Engineer: The target is a DUF1326 domain-containing protein from Mesorhizobium: MVSAIALAAFLSAPAAAHQAPKGWQYDSSCCSGMDCYQAPTTDVKETKYGYQLSTGELIPYSDSRIKRSGDEFFHECKPGGDANSQHSFCLYVPDHDM

The starting binder is an antibody Fv: VH: EVQLQQSGAELVRPGASVKLSCTASGFTILIYEMHWVKQRPEQGLEWIGRILALSDNIRYAPKFQDKATITADTSSNTAYLQLSSLTSEDTAVYYCTRYSYSIGRLESYWGQGTTLTVSS VL: DIQMTQTTSSLSASLGDRVTISCRASQDIHKVLNWYQQKPDGTVKLLIYYASKLQSGVPSRFSGSGSGTDYSLTISNLEQEDIATYFCQQDYSLPFTFGGGTKVEIK

Folding the sequences together gives this model.
Amino acid sequence: MVSAIALAAFLSAPAAAHQAPKGWQYDSSCCSGMDCYQAPTTDVKETKYGYQLSTGELIPYSDSRIKRSGDEFFHECKPGGDANSQHSFCLYVPDHDM
Amino acid sequence: EVQLQQSGAELVRPGASVKLSCTASGFTILIYEMHWVKQRPEQGLEWIGRILALSDNIRYAPKFQDKATITADTSSNTAYLQLSSLTSEDTAVYYCTRYSYSIGRLESYWGQGTTLTVSS
Amino acid sequence: DIQMTQTTSSLSASLGDRVTISCRASQDIHKVLNWYQQKPDGTVKLLIYYASKLQSGVPSRFSGSGSGTDYSLTISNLEQEDIATYFCQQDYSLPFTFGGGTKVEIK
């Protein structure tokens, strides 16, 4: 009987560093650690000119940092995963908002 | 090729205002942040502020809030820095820069600088 | 505001030397730090961004390292063209701020 080994294996498996909560992978060019996270919808505003982030950064719709999200949520990639950082590596946008 | 061409040197009296220009070529300033930086020999570099012309999004460092006005004219592809109520403390070289992230890199282009001299 | 300190304002070194320039932030800036080179004619060029990433077209003898509050720029084999003033700059939070600069001379 090795029941304790099976329980320890489940308890020791952390979430992958480059993986979105829904299981798809962030691009390695966008994420070099814990840089990417799912953003609340209220943190990303669609404007006439681009996506405006809660920090005031505007990402124009033609910006090469815009990626298709693998789920229905926005994802931000910023240094250290810190939403207050003044620049973004990438912004993942859900298809219906594209 | 990306280039930023700044206006020529200025000699002005205290109390006056001056408007410095920075004309871009090789890209449109409409969708790129344009920044201004002040340099004095003994004080180093100071960030003044930035403009994103697309949305008229302008941010200033607190110490320049009442000194500087940043504008842009996308039809001439030119950013401007206006300085008011000039004093000897405004004597410096002023740089404009294009500051933008792309995937995997930061892009930073600097103009040649404009020397402003404020003398009584 | 985040203060950036470069305690060495000037240094002299011989051609071929390894030169290291230090920069300290008044708080954690999460590696969001750039290094610029200003030549004597006033020309400014980005060398390093995000503490350690080498800008395109910059010679590989330049490297950057650090984390938290402590950062450095290293020139592994000093050349004549490296005569310049080197500035660190944080772009983690507004207002962006620069170190005081380190002038490198060849003796």
């Amino acid at each position: 009987m090795v029941s304790a080994i099976a329980l320890a294996a489940f308890l020791s498996a952390p979430a992958a560093a480059h993986q979105a909560p829904k299981g798809w992978q962030y691009d390695s060019s966008c994420c070099s650690g814990m840089d990417c996270y799912q953003a609340p919808t209220t943190d990303v505003k669609e404007t006439k000119y681009g996506y405006q982030l809660s920090t005031g950064e505007l990402i124009p719709y033609s910006d090469s940092r815009i990626k298709r999200s693998g789920d229905e949520f926005f994802h931000e990639c910023k240094p250290g995963g810190d939403a207050n950082s003044q620049h973004s590596f990438c912004l993942y946008v859900p298809d219906h908002d594209m | 090729e990306v280039q930023l061409q700044q206006s020529g040197a200025e000699l002005v009296r205290p109390g006056a205002s001056v408007k410095l220009s920075c004309t871009a070529s090789g890209f449109t300033i409409l969708i790129y942040e344009m920044h201004w930086v002040k340099q004095r020999p003994e004080q180093g570099l100071e960030w003044i502020g930035r403009i994103l012309a697309l949305s008229d999004n302008i941010r200033y460092a607190p110490k320049f809030q009442d000194k500087a006005t940043i504008t842009a004219d996308t039809s001439s592809n030119t950013a401007y820095l206006q300085l008011s109520s000039l004093t000897s403390e405004d004597t410096a070289v002023y740089y404009c820069t294009r500051y933008s992230y792309s995937i995997g890199r930061l892009e930073s282009y600097w103009g040649q600088g404009t020397t402003l001299t404020v003398s009584s | 505001d985040i203060q950036m300190t470069q305690t060495t304002s000037s240094l002299s070194a011989s051609l071929g030397d390894r030169v290291t320039i230090s920069c300290r932030a008044s708080q954690d800036i999460h590696k969001v730090l750039n290094w610029y080179q200003q030549k004597p004619d006033g020309t400014v060029k980005l060398l390093i961004y995000y503490a350690s990433k080498l800008q395109s077209g910059v010679p590989s003898r330049f490297s950057g390292s650090g984390s938290g509050t402590d950062y450095s720029l290293t020139i592994s084999n000093l050349e004549q063209e490296d005569i310049a003033t080197y500035f660190c700059q944080q772009d983690y939070s507004l207002p962006f701020t620069f170190g005081g600069g380190t002038k490198v001379e060849i003796k």

How does it sit?

Analyst: The structures and binding effects here are all predicted, not measured. Numbering is sequential along each chain, not an antibody scheme.

VH Leu52 and Leu54 rest on target Leu58, and VH Arg59 hydrogen-bonds to the backbone of target Thr55. VH Tyr101 and Ile103 meet target Arg65, with Tyr101 also against target His87. VL covers target Pro79 and the stretch from Asp82 to Phe89. This design is our reference until a trial improves on it.

Engineer: What happens with VH R59S and VL F96Q?

Analyst: Arg59 has that bond to target Thr55, and Phe96 lies against target Gln86. The pair is predicted to destabilize the complex. No reliable pose emerges, but serine may lack the reach, or glutamine the ring's broad surface.

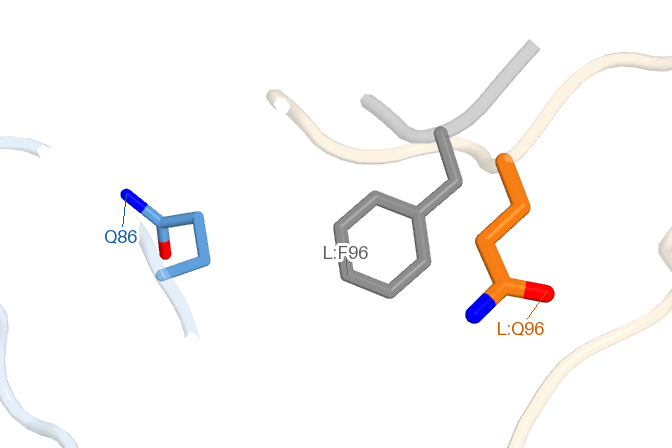
VL F96Q beside target Gln86, with the old side chain gray, the new one orange and the target blue. Each close-up shows one of several predicted models, with close polar atoms joined by dashes; the text follows the consensus of the predictions, so the two can differ.

Engineer: And VH S55R with VH R59T?

Analyst: Ser55 grazes target Tyr49 and Leu58, while Arg59 still bonds to target Thr55. This is expected to hurt, and the new contacts are uncertain. Both trials shorten Arg59, a possible common cause, though neither isolates it.

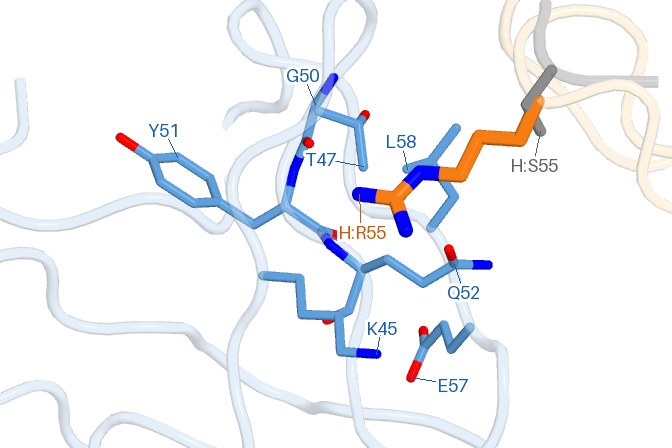
VH S55R, laid onto the earlier design's pose, near target Gln52, Glu57 and Leu58.

Engineer: What about VH L52V alone?

Analyst: Leu52 leans on target Leu58. The variant is predicted to bind more tightly and becomes the reference. Valine only brushes target Gln52 and Gly56, but VL Asp91 gains a backbone hydrogen bond to target His87. Perhaps the smaller side chain lets the Fv settle differently.

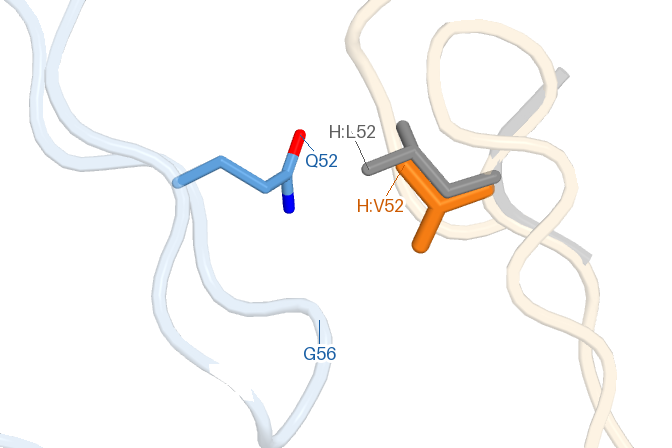
VH L52V near target Gln52 and Gly56, with the old binder laid onto the new pose.

Engineer: How does VL V32L fare?

Analyst: Val32 sits against target Pro79 and His87. Leucine is predicted to destabilize the complex severely. Without a dependable pose, I can only infer that the longer side chain crowds those rings.

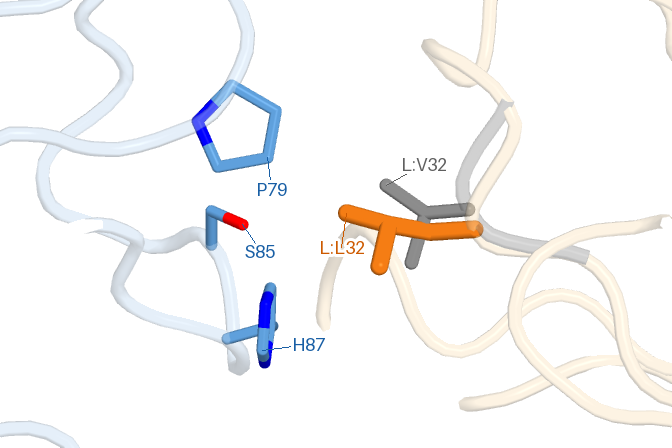
VL V32L with target Pro79, Ser85 and His87.

Engineer: Take VH V52H with VH Y101W.

Analyst: Val52 skims target Gln52 and Gly56, and Tyr101 contacts target His87. Weaker binding is predicted. Yet histidine bonds to the backbone of target Gly56, and tryptophan to target His87. VL Asp91 loses its bond, so the larger rings may shift the fit unfavorably.

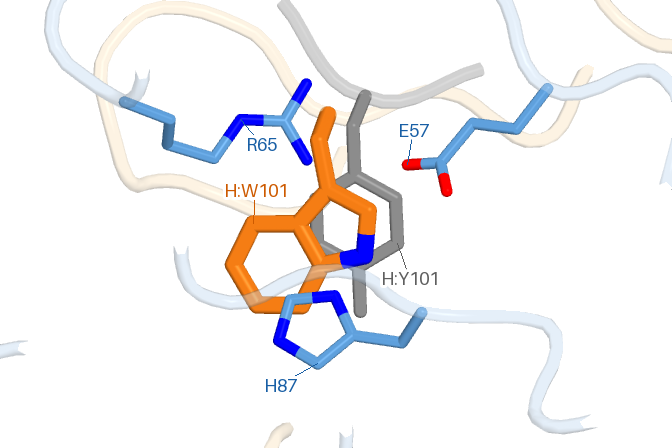
VH Y101W among target Glu57, Arg65 and His87.

Engineer: What of VH Y101S with VL D91H?

Analyst: Both original residues touch target His87, Asp91 also through its backbone bond. These mutations are expected to hurt. The pose is unresolved, but serine could leave His87 uncovered, or the added histidine could crowd it.

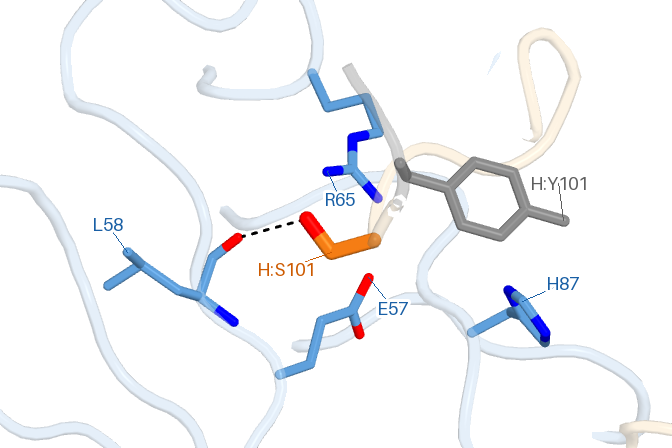
VH Y101S with target Glu57, Leu58, Arg65 and His87.

Engineer: And VH N57R with VL D91T?

Analyst: Asn57 lightly touches target Thr55 and Gly56, and Asp91 holds target His87. This variant is predicted to bind far more weakly. It has no trustworthy pose to explain why, although both mutations make the binder more positive, which might matter.

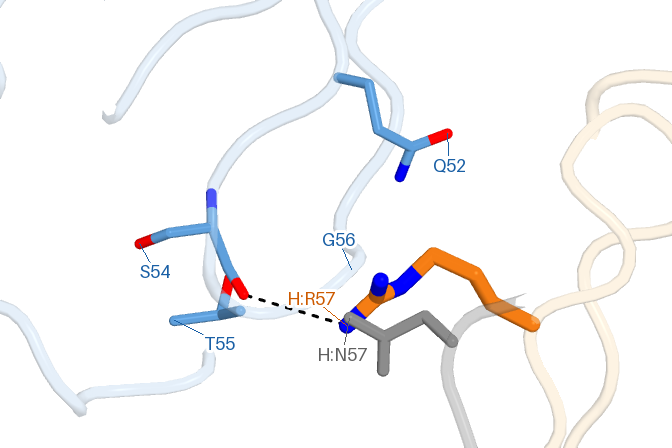
VH N57R near target Ser54, Thr55 and Gly56.

Engineer: What do VH G104N and VL S93V do?

Analyst: Gly104 has no lasting target contact, and Ser93 just reaches target Gln86. Together the mutations are predicted to stabilize the complex greatly, and both enter the reference.

Valine now rests on target Asn84, while Asn104 finds no consistent partner. Added nonpolar surface may help, or replacing glycine may stiffen CDR-H3. The VL Asp91 bond to target His87 disappears, so it looks dispensable.

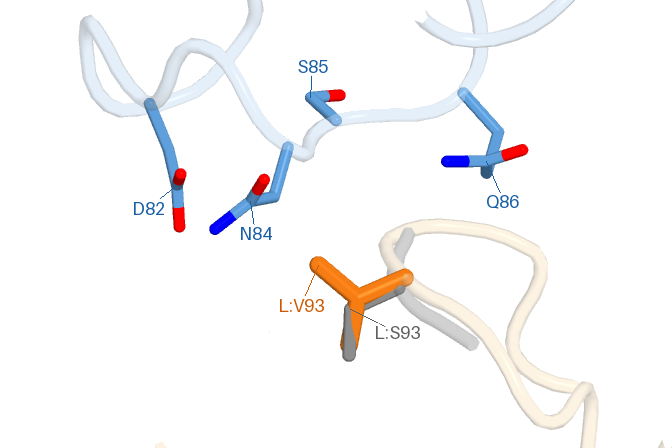
VL S93V beside target Asp82, Asn84, Ser85 and Gln86.

Engineer: How about VH L30A with VL V32T?

Analyst: Leu30 meets target Tyr49, and Val32 meets target Pro79 and His87. The prediction is weaker binding. Alanine loses its contact and threonine keeps only Pro79. VH Leu54 also leaves target Leu58, although VH Arg59 regains a bond to target Thr55. Lost nonpolar packing in either chain could be responsible.

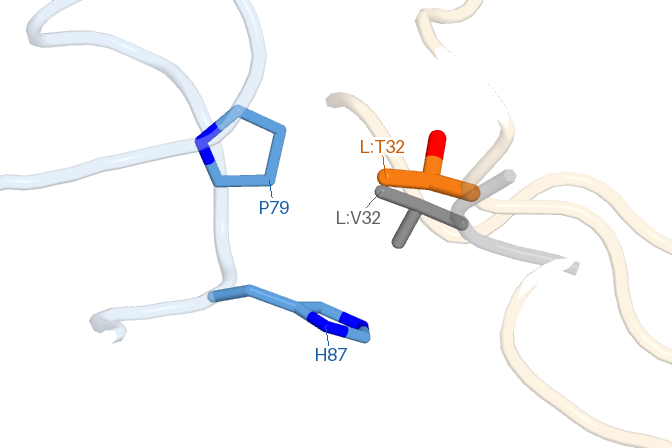
VL V32T with target Pro79 and His87.

Engineer: Consider VH R50E with VL H30Q.

Analyst: Arg50 bonds to the backbone of target Thr55, and His30 lies over target Pro79 and Gly80. The pair is expected to hurt badly. No pose is convincing, but glutamate cannot donate arginine's hydrogen bond, and glutamine may cover proline less well than a ring does.

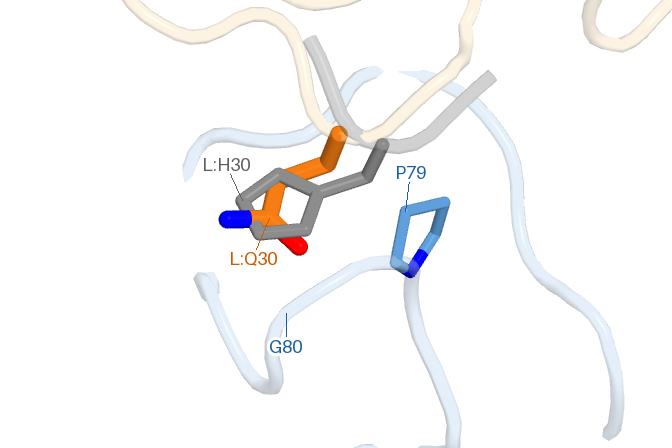
VL H30Q next to target Pro79 and Gly80.

Engineer: And VH E33N with VH R50Y?

Analyst: Glu33 grazes target Gly56 and Glu57, while Arg50 holds target Thr55. A large destabilization is predicted. Tyrosine keeps the Thr55 bond, and VH Tyr99 and VL Asp91 gain bonds to target His87. However, Asn33 makes no stable contact, and VL Val93 leaves target Asn84. The contacts do not readily explain so large a loss.

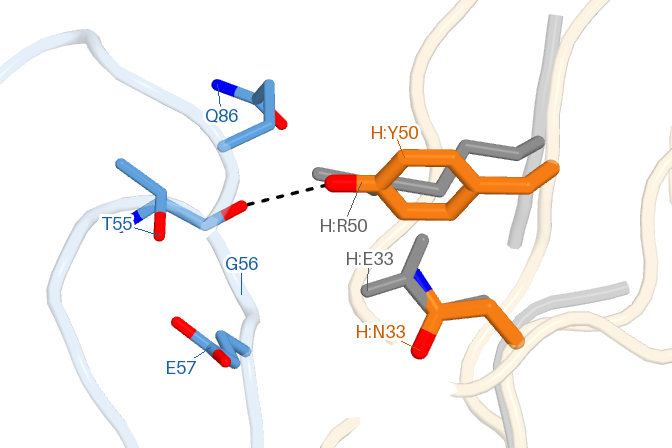
VH R50Y and E33N with target Thr55, Gly56, Glu57 and Gln86.

Engineer: What comes of VH L54V with VL F96H?

Analyst: Leu54 spans target Tyr49 and Leu58, and Phe96 touches target Gln86. The variant is predicted to bind more weakly. Histidine retains Gln86, but valine reaches only Tyr49, suggesting it is too short for this hydrophobic patch. Contacts around target His87 also rearrange, so the cause is uncertain.

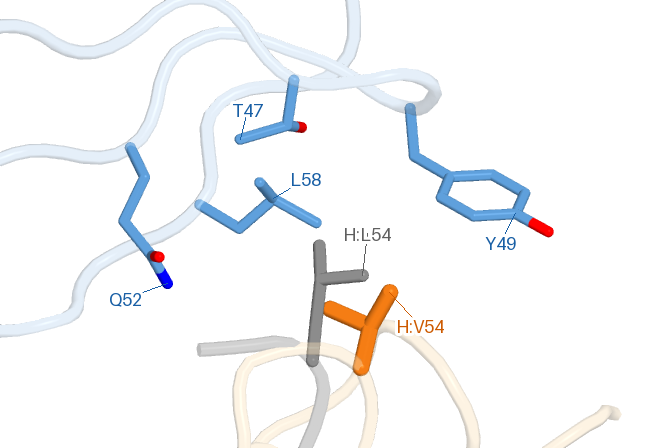
VH L54V near target Thr47, Tyr49, Gln52 and Leu58.

Engineer: What about VH I103D with VL V93L?

Analyst: Ile103 skims target Asp63, Ser64 and Arg65, and Val93 rests on target Asn84. This pair is expected to help, and the reference takes both.

Asp103 hydrogen-bonds to the side chain and backbone of target Ser64, and through its own backbone to target Asp63. Those bonds may outweigh repulsion between the neighboring aspartates. Leu93 keeps Asn84, while VH Leu54 gains target Thr47 and VH Asn104 gains target Arg65. VL Tyr92 loses a bond to target Asp82. Either mutation could contribute.

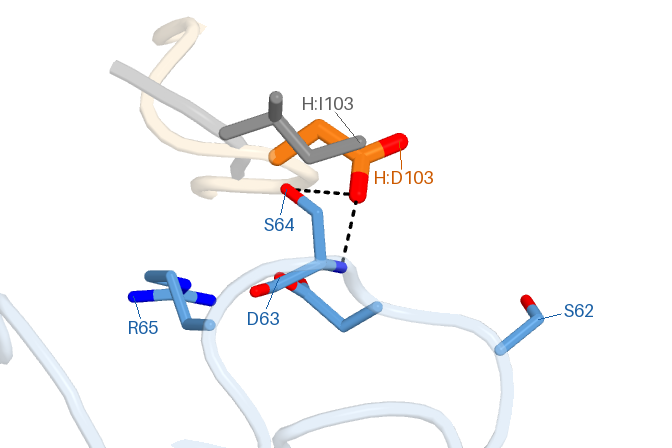
VH I103D alongside target Ser62, Asp63, Ser64 and Arg65.

Engineer: And VH N57F with VL L94Y?

Analyst: Asn57 now bonds to the backbone of target Ser54, and Leu94 contacts target Gln86. The mutations are predicted to destabilize the complex. Phenylalanine spreads over target Ser54 to Gly56, tyrosine adds a bond to Gln86, and further bonds appear elsewhere. Losing the Ser54 bond, and the contact of VH Val52 with Gly56, may cost more than these supply.

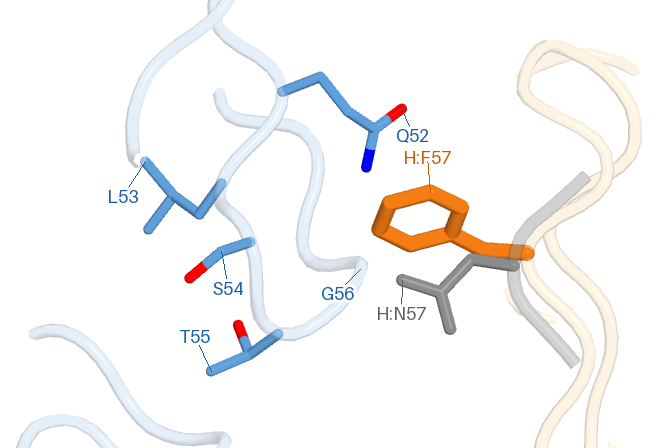
VH N57F near target Gln52, Ser54, Thr55 and Gly56.

Engineer: How does VH S102I do?

Analyst: Ser102 brushes target Asp63 and Arg65. Predicted binding is essentially unchanged, so the reference keeps serine. Isoleucine touches the same residues just as lightly, probably leaving its extra bulk unused.

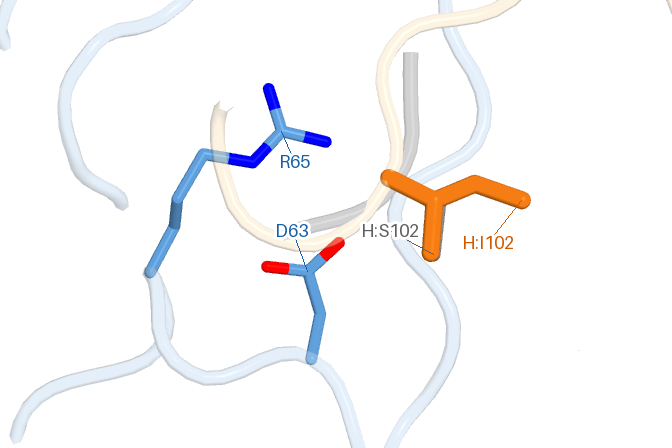
VH S102I with target Asp63 and Arg65.

Engineer: Which design is best overall?

Analyst: The one carrying VH L52V, I103D and G104N with VL S93L, predicted to bind far more tightly than the start, in a confidently modelled pose: VH: EVQLQQSGAELVRPGASVKLSCTASGFTILIYEMHWVKQRPEQGLEWIGRIVALSDNIRYAPKFQDKATITADTSSNTAYLQLSSLTSEDTAVYYCTRYSYSDNRLESYWGQGTTLTVSS VL: DIQMTQTTSSLSASLGDRVTISCRASQDIHKVLNWYQQKPDGTVKLLIYYASKLQSGVPSRFSGSGSGTDYSLTISNLEQEDIATYFCQQDYLLPFTFGGGTKVEIK

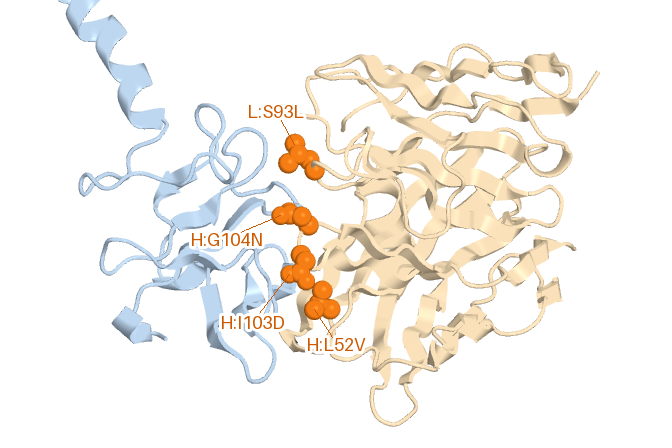
The whole final complex, with the target pale blue, the binder pale orange and side chains that differ from the start as orange spheres.

Engineer: So what does this target want from a binder?

Analyst: The predictions favor nonpolar cover for target Tyr49 and Leu58, from VH Leu30, Ile31 and Leu54, with a compact valine at VH 52. The target's loops at Ser54, Thr55, Asp63 and Ser64 appear to suit hydrogen-bonding partners: VH Asn57, Arg50 and Asp103.

Target Pro79 is covered by VL His30, Tyr92 and a small, nonpolar Val32, and target His87 by the ring of VH Tyr101. Valine or leucine at VL 93 suits target Asn84, while VL Leu94 and Phe96 lie against target Gln86.

The predictions argue against enlarging VL 32 or VH 52 and, less certainly because those mutations come paired, against replacing VH Arg50, Asn57 or Tyr101. They favor overall fit above added hydrogen bonds, since several variants gain bonds yet are predicted to bind more weakly.